Interviewer: The target is a NUMOD4 domain-containing protein from Clostridium: MLLKIPGYNNYFLSDDGRVFNKDMKELKLRQFKNTSYVRLSKDGIRKTLSVNKLLFDIYNLQETHLPLGDDEIGVRYNYSHYFFTNKLRCYNVKTRRFLKPIIRNDYISYSLCINKRKTVVYPLNYLRSFFKEDNLCV

The starting antibody Fv, numbered sequentially along each chain, is: VH: EVQLVESGGGLVQPGGSLRLSCAASGFDFEDYDMDWVRQAPGKGLEWVADVDPYDDSKIYNQRFKGRFTLSVDRSKNTLYLQMNSLRAEDTAVYYCARSIVALNFMDYWGQGTLVTVSS VL: DIQMTQSPSSLSASVGDRVTITCKASQDISSNLAWYQQKPGKAPKLLIYSASDLETGVPSRFSGSGSGTDFTLTISSLQPEDFATYYCQQNYKRPYTFGQGTKVEIK

In silico complex, binder last:
């Protein structure tokens, strides 16, 4: 998923922290410790932006007041108001409640309402790309 | 191991020209900004210019505008400072430094090369 | 340009003393300040970046504090090898500017 960077009409940020120009060329990131930076051009002037801050501002990928337990980490499901956790819980930010799981044949799923459509989502399938399987509570 | 080795300093007459070199090793040259900083004898430090070797973008301290030109040769991991129309007040040790992109502090410095402008 | 003013210009202290050097910026630079140590005939060496972060390999007796316009470098227990001149540098806005330096002499 690519979203336009506010104030930078020719540049796009993916939800995994990659930056692209309008020709879909991936830009080189610069690293310092655990922070990534990208150099963009605006009105002929070079600007340097924190990718971690852009991910927070555009995708809201930093934790904000999620009621998680110790050692529990939340990941947003796409651009929805739902978060999955590494303990296979699902949190609805709008209602401020955890959803009741649907358990069938040893699989956990949730019925999410996104854009007035119900969708059954399996958190384990979604989370495999974010966590090693041994860090998931299954 | 990070190393920065400056060369090309020496004695030059006022109005003359000199090209300084800085050979970099021990790191990926395109991952950092490269800076020149000078220090006149018995004086403090003065920032001259920086360049991003990845995209060749350069920024100069305006007091040197038009007289000093920064360049890079990425195939040799070498930074250059071309100094023209030299004046007595340009007499200094010239340091090459590596700086962290976005944070703009210099985590490694060379040992410097002395430029003396005297008639 | 942003002016950086260090205080004192020089000091003498004994081994084991706590030494404090201050640096004042002519405008708010947030935490965009670095501290460097320079020994005679040598290049500057980075001690502190982002006002308070200790560079790798720098002894823990060095510390930095401050934000905005007023910054402090502290040496908690001065050692003989700390004889040097110390510079602050703002890295908020080009041209980057340095303080005039503080010479630390060991008694």
């Amino acid at each position: 998923m690519l979203l336009k960077i506010p104030g930078y009409n020719n540049y796009f940020l993916s939800d995994d922290g990659r930056v692209f120009n309008k020709d879909m060329k991936e830009l080189k990131l610069r690293q310092f410790k655990n922070t990534s930076y990208v150099r963009l051009s605006k009105d002929g002037i070079r600007k340097t932006l924190s990718v971690n801050k852009l991910l927070f501002d555009i995708y809201n990928l930093q934790e904000t007041h999620l009621p998680l337990g110790d050692d529990e980490i939340g990941v947003r499901y796409n651009y929805s108001h739902y978060f999955f956790t590494n303990k296979l819980r699902c949190y609805n930010v709008k209602t401020r409640r955890f959803l009741k799981p649907i358990i069938r044949n040893d699989y956990i799923s949730y019925s999410l309402c996104i854009n007035k459509r119900k969708t059954v989502v399996y958190p384990l399938n979604y989370l495999r790309s974010f966590f090693k399987e041994d860090n998931l509570c299954v | 191991e990070v190393q920065l080795v400056e060369s090309g300093g020496g004695l030059v007459q006022p109005g003359g020209s000199l090209r300084l070199s800085c050979a970099a090793s021990g790191f990926d040259f395109e991952d950092y900004d490269m800076d020149w900083v000078r220090q006149a004898p018995g004086k403090g430090l003065e920032w001259v210019a920086d360049v991003d070797p990845y995209d060749d973008s350069k920024i100069y301290n305006q007091r040197f505008k038009g007289r000093f030109t920064l360049s890079v040769d990425r195939s040799k991991n070498t930074l250059y400072l071309q100094m023209n129309s030299l004046r007595a007040e340009d007499t200094a040790v010239y340091y090459c430094a590596r700086s962290i992109v976005a944070l703009n502090f210099m985590d490694y410095w060379g040992q410097g090369t002395l430029v003396t402008v005297s008639s | 340009d942003i002016q950086m003013t260090q205080s004192p210009s020089s000091l003498s202290a004994s081994v084991g003393d706590r030494v404090t050097i201050t640096c004042k910026a002519s405008q708010d630079i947030s935490s965009n300040l670095a501290w460097y140590q320079q020994k005679p005939g040598k290049a500057p060496k980075l001690l502190i970046y982002s006002a308070s972060d200790l560079e790798t390999g720098v002894p823990s007796r060095f510390s930095g504090s401050g934000s905005g316009t007023d910054f402090t470098l502290t040496i908690s227990s001065l050692q003989p090898e700390d004889f040097a001149t110390y510079y602050c540098q703002q890295n908020y806005k080009r041209p980057y500017t340095f303080g005039q330096g503080t010479k630390v002499e060991i008694k």

Designer: All structures and binding outcomes here are computed, and none has been checked by experiment.

Interviewer: How does heavy-chain A102V affect the favourability of binding?

Designer: It is predicted to go down, so the starting design remains the parent sequence. Neither version settles into a reliable pose, so contacts cannot explain this CDR-H3 result.

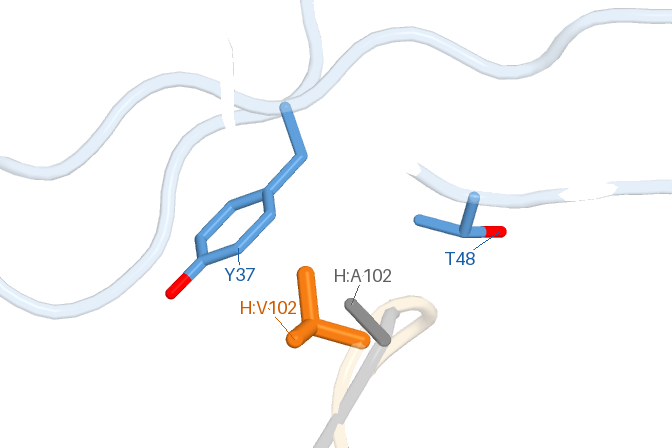
Heavy-chain A102V with target Y37 and T48; the old side chain is gray, the new one orange and the target's residues blue. The close-ups each come from a single predicted structure, whose polar contacts are dashed; the text goes by what most predictions agree on, which may be fewer bonds.

Interviewer: Would you classify heavy-chain Y54L as affinity-enhancing, affinity-reducing or neutral?

Designer: Affinity-enhancing, by prediction, and it becomes the parent sequence. A credible pose now emerges, with L54 in CDR-H2 resting against target K28 and R30. Leucine probably fits their hydrocarbon stems better than the bulkier tyrosine.

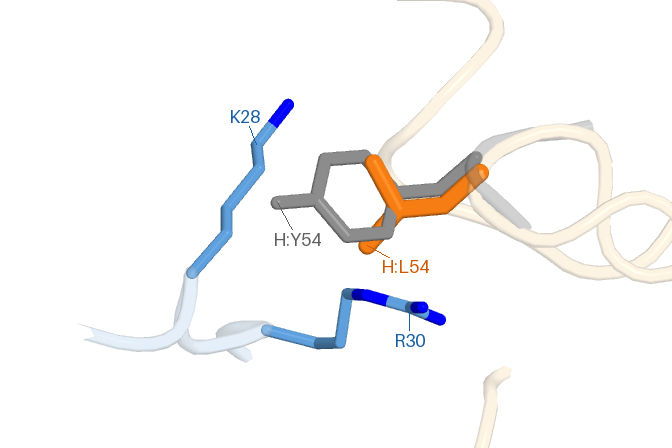
Heavy-chain Y54L with target K28 and R30.

Interviewer: Is heavy-chain D52V favourable or unfavourable for binding?

Designer: Strongly unfavourable in the prediction. D52 in CDR-H2 forms salt bridges with target R30 and R39, also packing against the latter. Valine cannot balance either charge, which likely explains why no dependable pose remains.

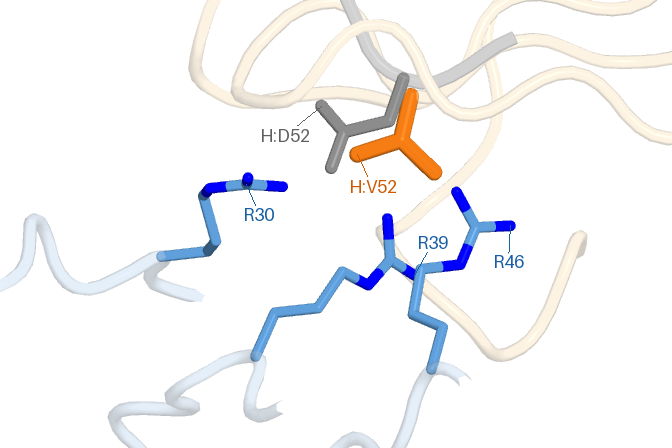
Heavy-chain D52V with target R30, R39 and R46.

Interviewer: What does heavy-chain D28P do to complex formation?

Designer: Complex formation is predicted to be disfavoured. D28 in CDR-H1 pairs with target K28, and with proline the pose becomes uncertain. The missing charge or a constrained backbone could be responsible.

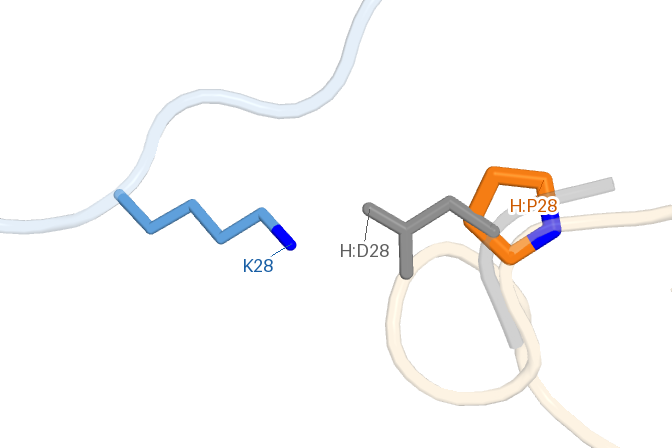
Heavy-chain D28P with target K28.

Interviewer: Is heavy-chain D33A+L54Y+A102R+L103S likely to make the binder stickier?

Designer: No, likely far less sticky, with no reliable pose. In the parent sequence, D33 forms a salt bridge with target R39, L54 lies against K28 and R30, and A102 and L103 touch the target's Y37 and F32, respectively. Removing an acid and adding arginine seems ill-suited to this basic surface, but no single substitution can be blamed.

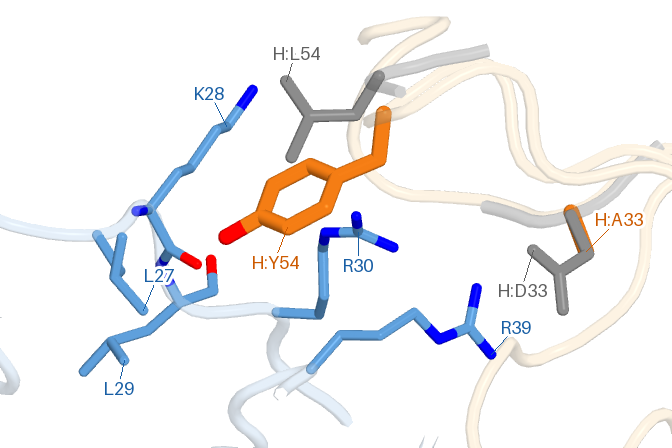
Heavy-chain L54Y and D33A with target K28, R30 and R39.

Interviewer: How does binding respond to heavy-chain V101I?

Designer: It is predicted to be essentially unaffected, so valine stays. V101 in CDR-H3 leans on target R30. Isoleucine keeps that contact, reaches R39 and T48, and adds a backbone hydrogen bond to R39. These extra contacts bring no clear gain.

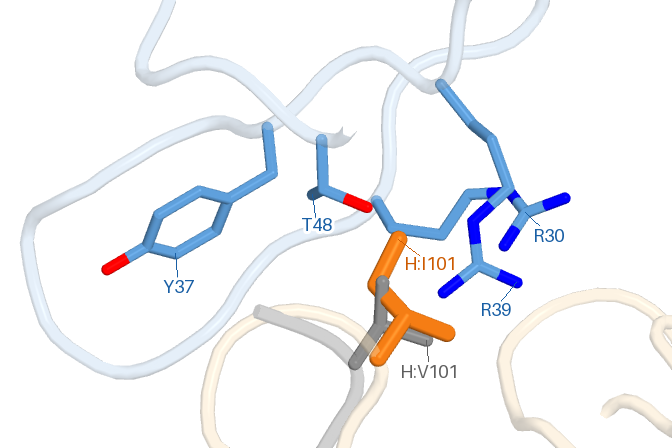
Heavy-chain V101I with target R30, Y37, R39 and T48.

Interviewer: How would you classify heavy-chain I59W?

Designer: As predicted to enhance affinity, and it is carried forward. Isoleucine at this CDR-H2 position only grazes target R46, whereas tryptophan packs against both R39 and R46. A broad aromatic ring plausibly suits their flat, charged ends.

Nearby, R46 switches its salt bridge from heavy-chain D50 to D55 and is no longer close to the like-charged light-chain R94. Heavy-chain E30 gains a backbone hydrogen bond with target R30, and heavy-chain A102 reaches target T48.

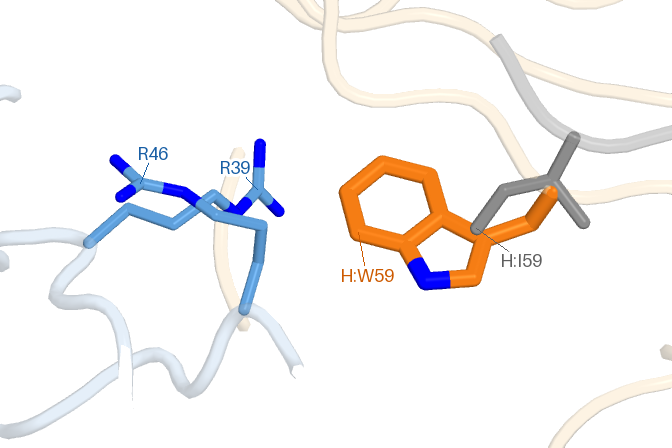
Heavy-chain I59W with target R39 and R46.

Interviewer: Is heavy-chain S57Y favourable or unfavourable?

Designer: Favourable, as modelled, and it joins the parent sequence. Serine in CDR-H2 touches target R46 and hydrogen-bonds to it. Tyrosine keeps the packing but bonds instead to the backbone of target G44. Its longer reach and ring appear to outweigh two losses: the heavy-chain E30 hydrogen bond and heavy-chain D52's packing on target R39.

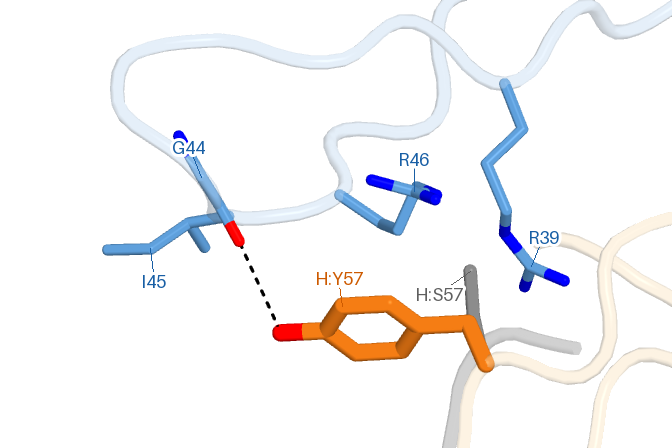
Heavy-chain S57Y with target R39, G44, I45 and R46.

Interviewer: What do you predict for complex formation with heavy-chain F105A?

Designer: It should be strongly disfavoured. F105 in CDR-H3 packs against target F32, while alanine makes no lasting contact, and heavy-chain A102 loses target T48. Light-chain Y49 gains a hydrogen bond to target K33, apparently poor compensation for the hydrophobic packing.

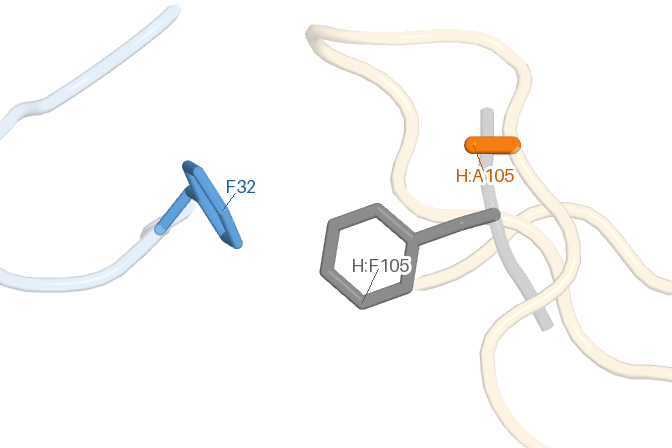
Heavy-chain F105A with target F32.

Interviewer: Would heavy-chain L54N+Y57F+W59Y+I100Q make the binder stickier?

Designer: No, it is expected to be much less sticky, and the pose becomes unreliable. Asparagine replaces the leucine against target K28 and R30, phenylalanine lacks the hydroxyl for target G44, and tyrosine offers R39 and R46 a smaller ring. Glutamine also replaces an isoleucine against target F32. Any of these could contribute.

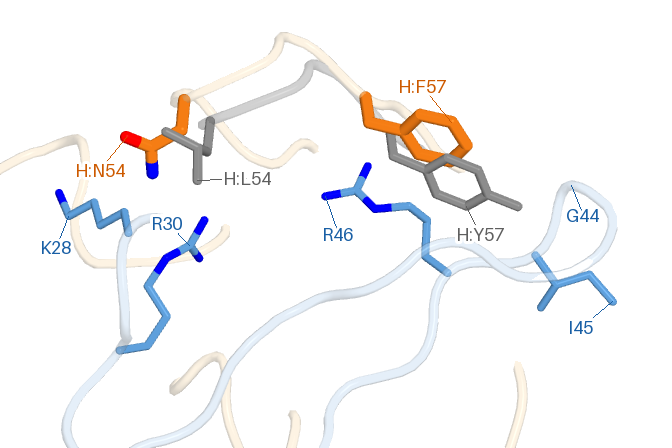
Heavy-chain Y57F and L54N with target K28, R30, G44 and R46.

Interviewer: Does binding become more or less favourable with heavy-chain D52Y?

Designer: Predicted favourability drops sharply, and no trustworthy pose is left. Tyrosine cannot replace the salt bridges to target R30 and R39. Since valine fares similarly, this position seems to need the negative charge.

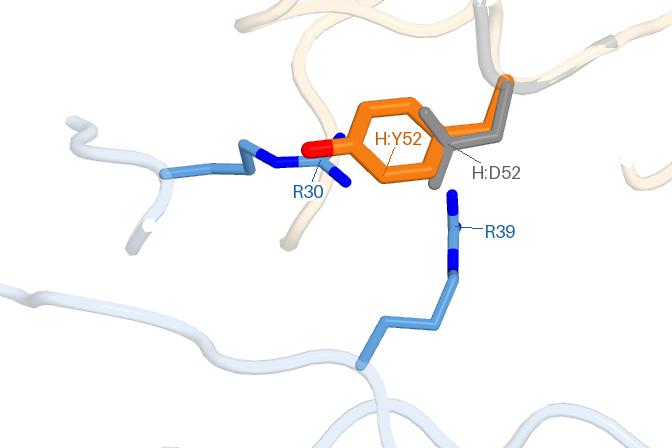
Heavy-chain D52Y with target R30 and R39.

Interviewer: Which class does the heavy-chain D31A variant fall into?

Designer: Affinity-reducing, in the prediction. D31 in CDR-H1 forms a salt bridge with target K28, whereas alanine only brushes K28 and R30. Heavy-chain E30 loses its bridge to K28 too. Weaker charge pairing may be the cost, though that does not make D31 indispensable.

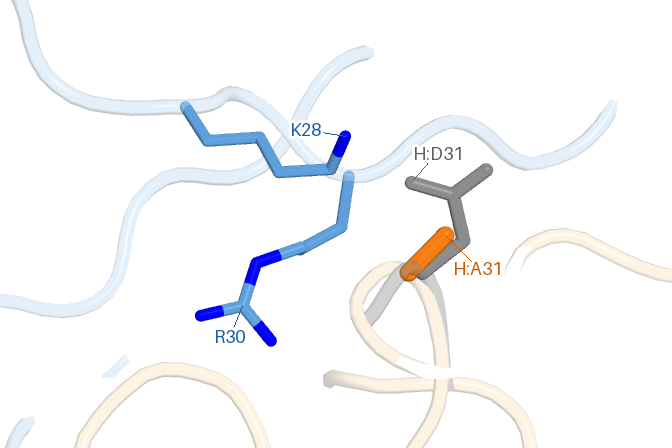
Heavy-chain D31A with target K28 and R30.

Interviewer: Is light-chain D53S favourable or unfavourable?

Designer: Neither; it looks neutral in the prediction, and aspartate stays. Neither residue at this CDR-L2 position keeps a contact with the target, so an acid seems to matter little without a partner.

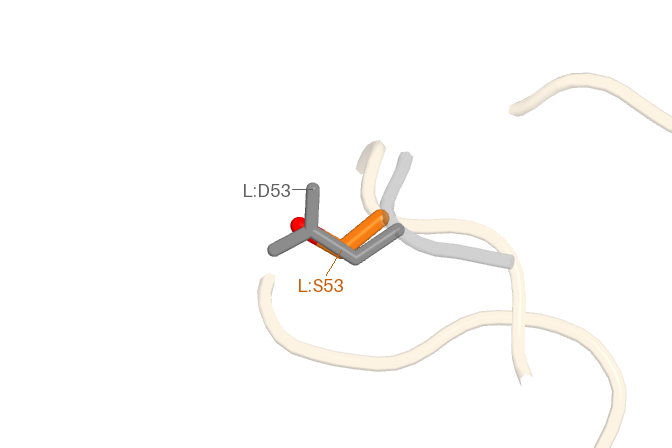
Light-chain D53S, with no target residue close enough to draw.

Interviewer: How does heavy-chain L54W affect complex formation?

Designer: It is predicted to be disfavoured. Leucine touches target K28 and R30, but tryptophan keeps only K28, and heavy-chain D28 and E30 both lose their salt bridges to that lysine. As with tyrosine, the ring may be too bulky here.

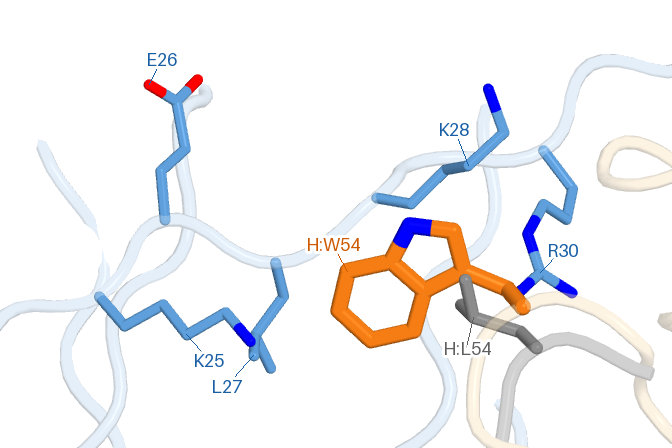
Heavy-chain L54W with target K28 and R30.

Interviewer: Is heavy-chain D31S+S99A with light-chain N91L+Y96F likely to be stickier?

Designer: Yes, likely stickier, and all four substitutions are kept. The contacts do not explain why. Heavy-chain S31 only skims target K28 and R30, and the bridges from heavy-chain D31 and E30 to K28 disappear, as with alanine. The other positions, in CDR-H3 and CDR-L3, have no steady target contact before or after. They might improve the antibody's internal packing, but none can be credited individually.

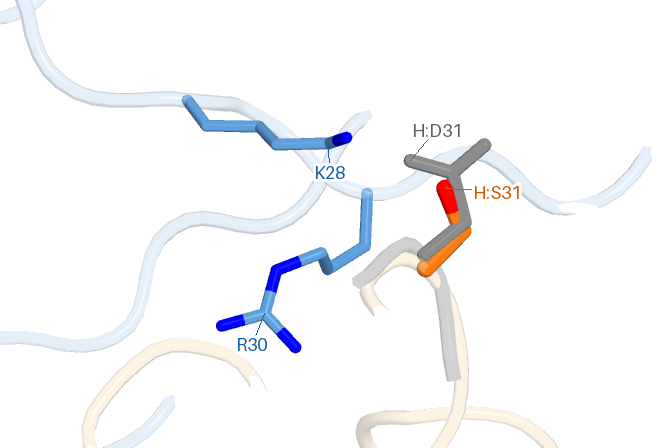
Heavy-chain D31S with target K28 and R30.

Interviewer: Which design is best overall?

Designer: The one with heavy-chain D31S+Y54L+S57Y+I59W+S99A and light-chain N91L+Y96F. It has a well-defined modelled interface and is predicted to bind far better than the start: VH: EVQLVESGGGLVQPGGSLRLSCAASGFDFESYDMDWVRQAPGKGLEWVADVDPLDDYKWYNQRFKGRFTLSVDRSKNTLYLQMNSLRAEDTAVYYCARAIVALNFMDYWGQGTLVTVSS VL: DIQMTQSPSSLSASVGDRVTITCKASQDISSNLAWYQQKPGKAPKLLIYSASDLETGVPSRFSGSGSGTDFTLTISSLQPEDFATYYCQQLYKRPFTFGQGTKVEIK

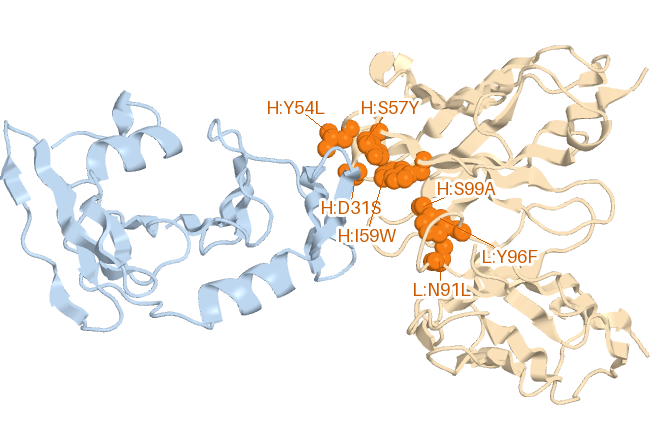
The final complex, with the target pale blue, the binder pale orange and side chains that differ from the start as orange spheres.

Interviewer: What does this target want from a binder?

Designer: The predictions favour acids facing its basic residues: heavy-chain D28 for target K28, D33 for R39, D55 for R46, and especially D52 for R30 and R39. Around them, they favour heavy-chain L54 against target K28 and R30, W59 against R39 and R46, and Y57 against R46 with a hydrogen bond to G44.

They also favour a hydrophobic CDR-H3. Heavy-chain I100, L103 and F105 surround target F32 together with light-chain Y49, while heavy-chain V101 meets target R30 and A102 meets Y37 and T48.

On the heavy chain, the predictions argue against neutralising D52, putting proline at 28, placing a large aromatic at 54 or trimming F105 to alanine.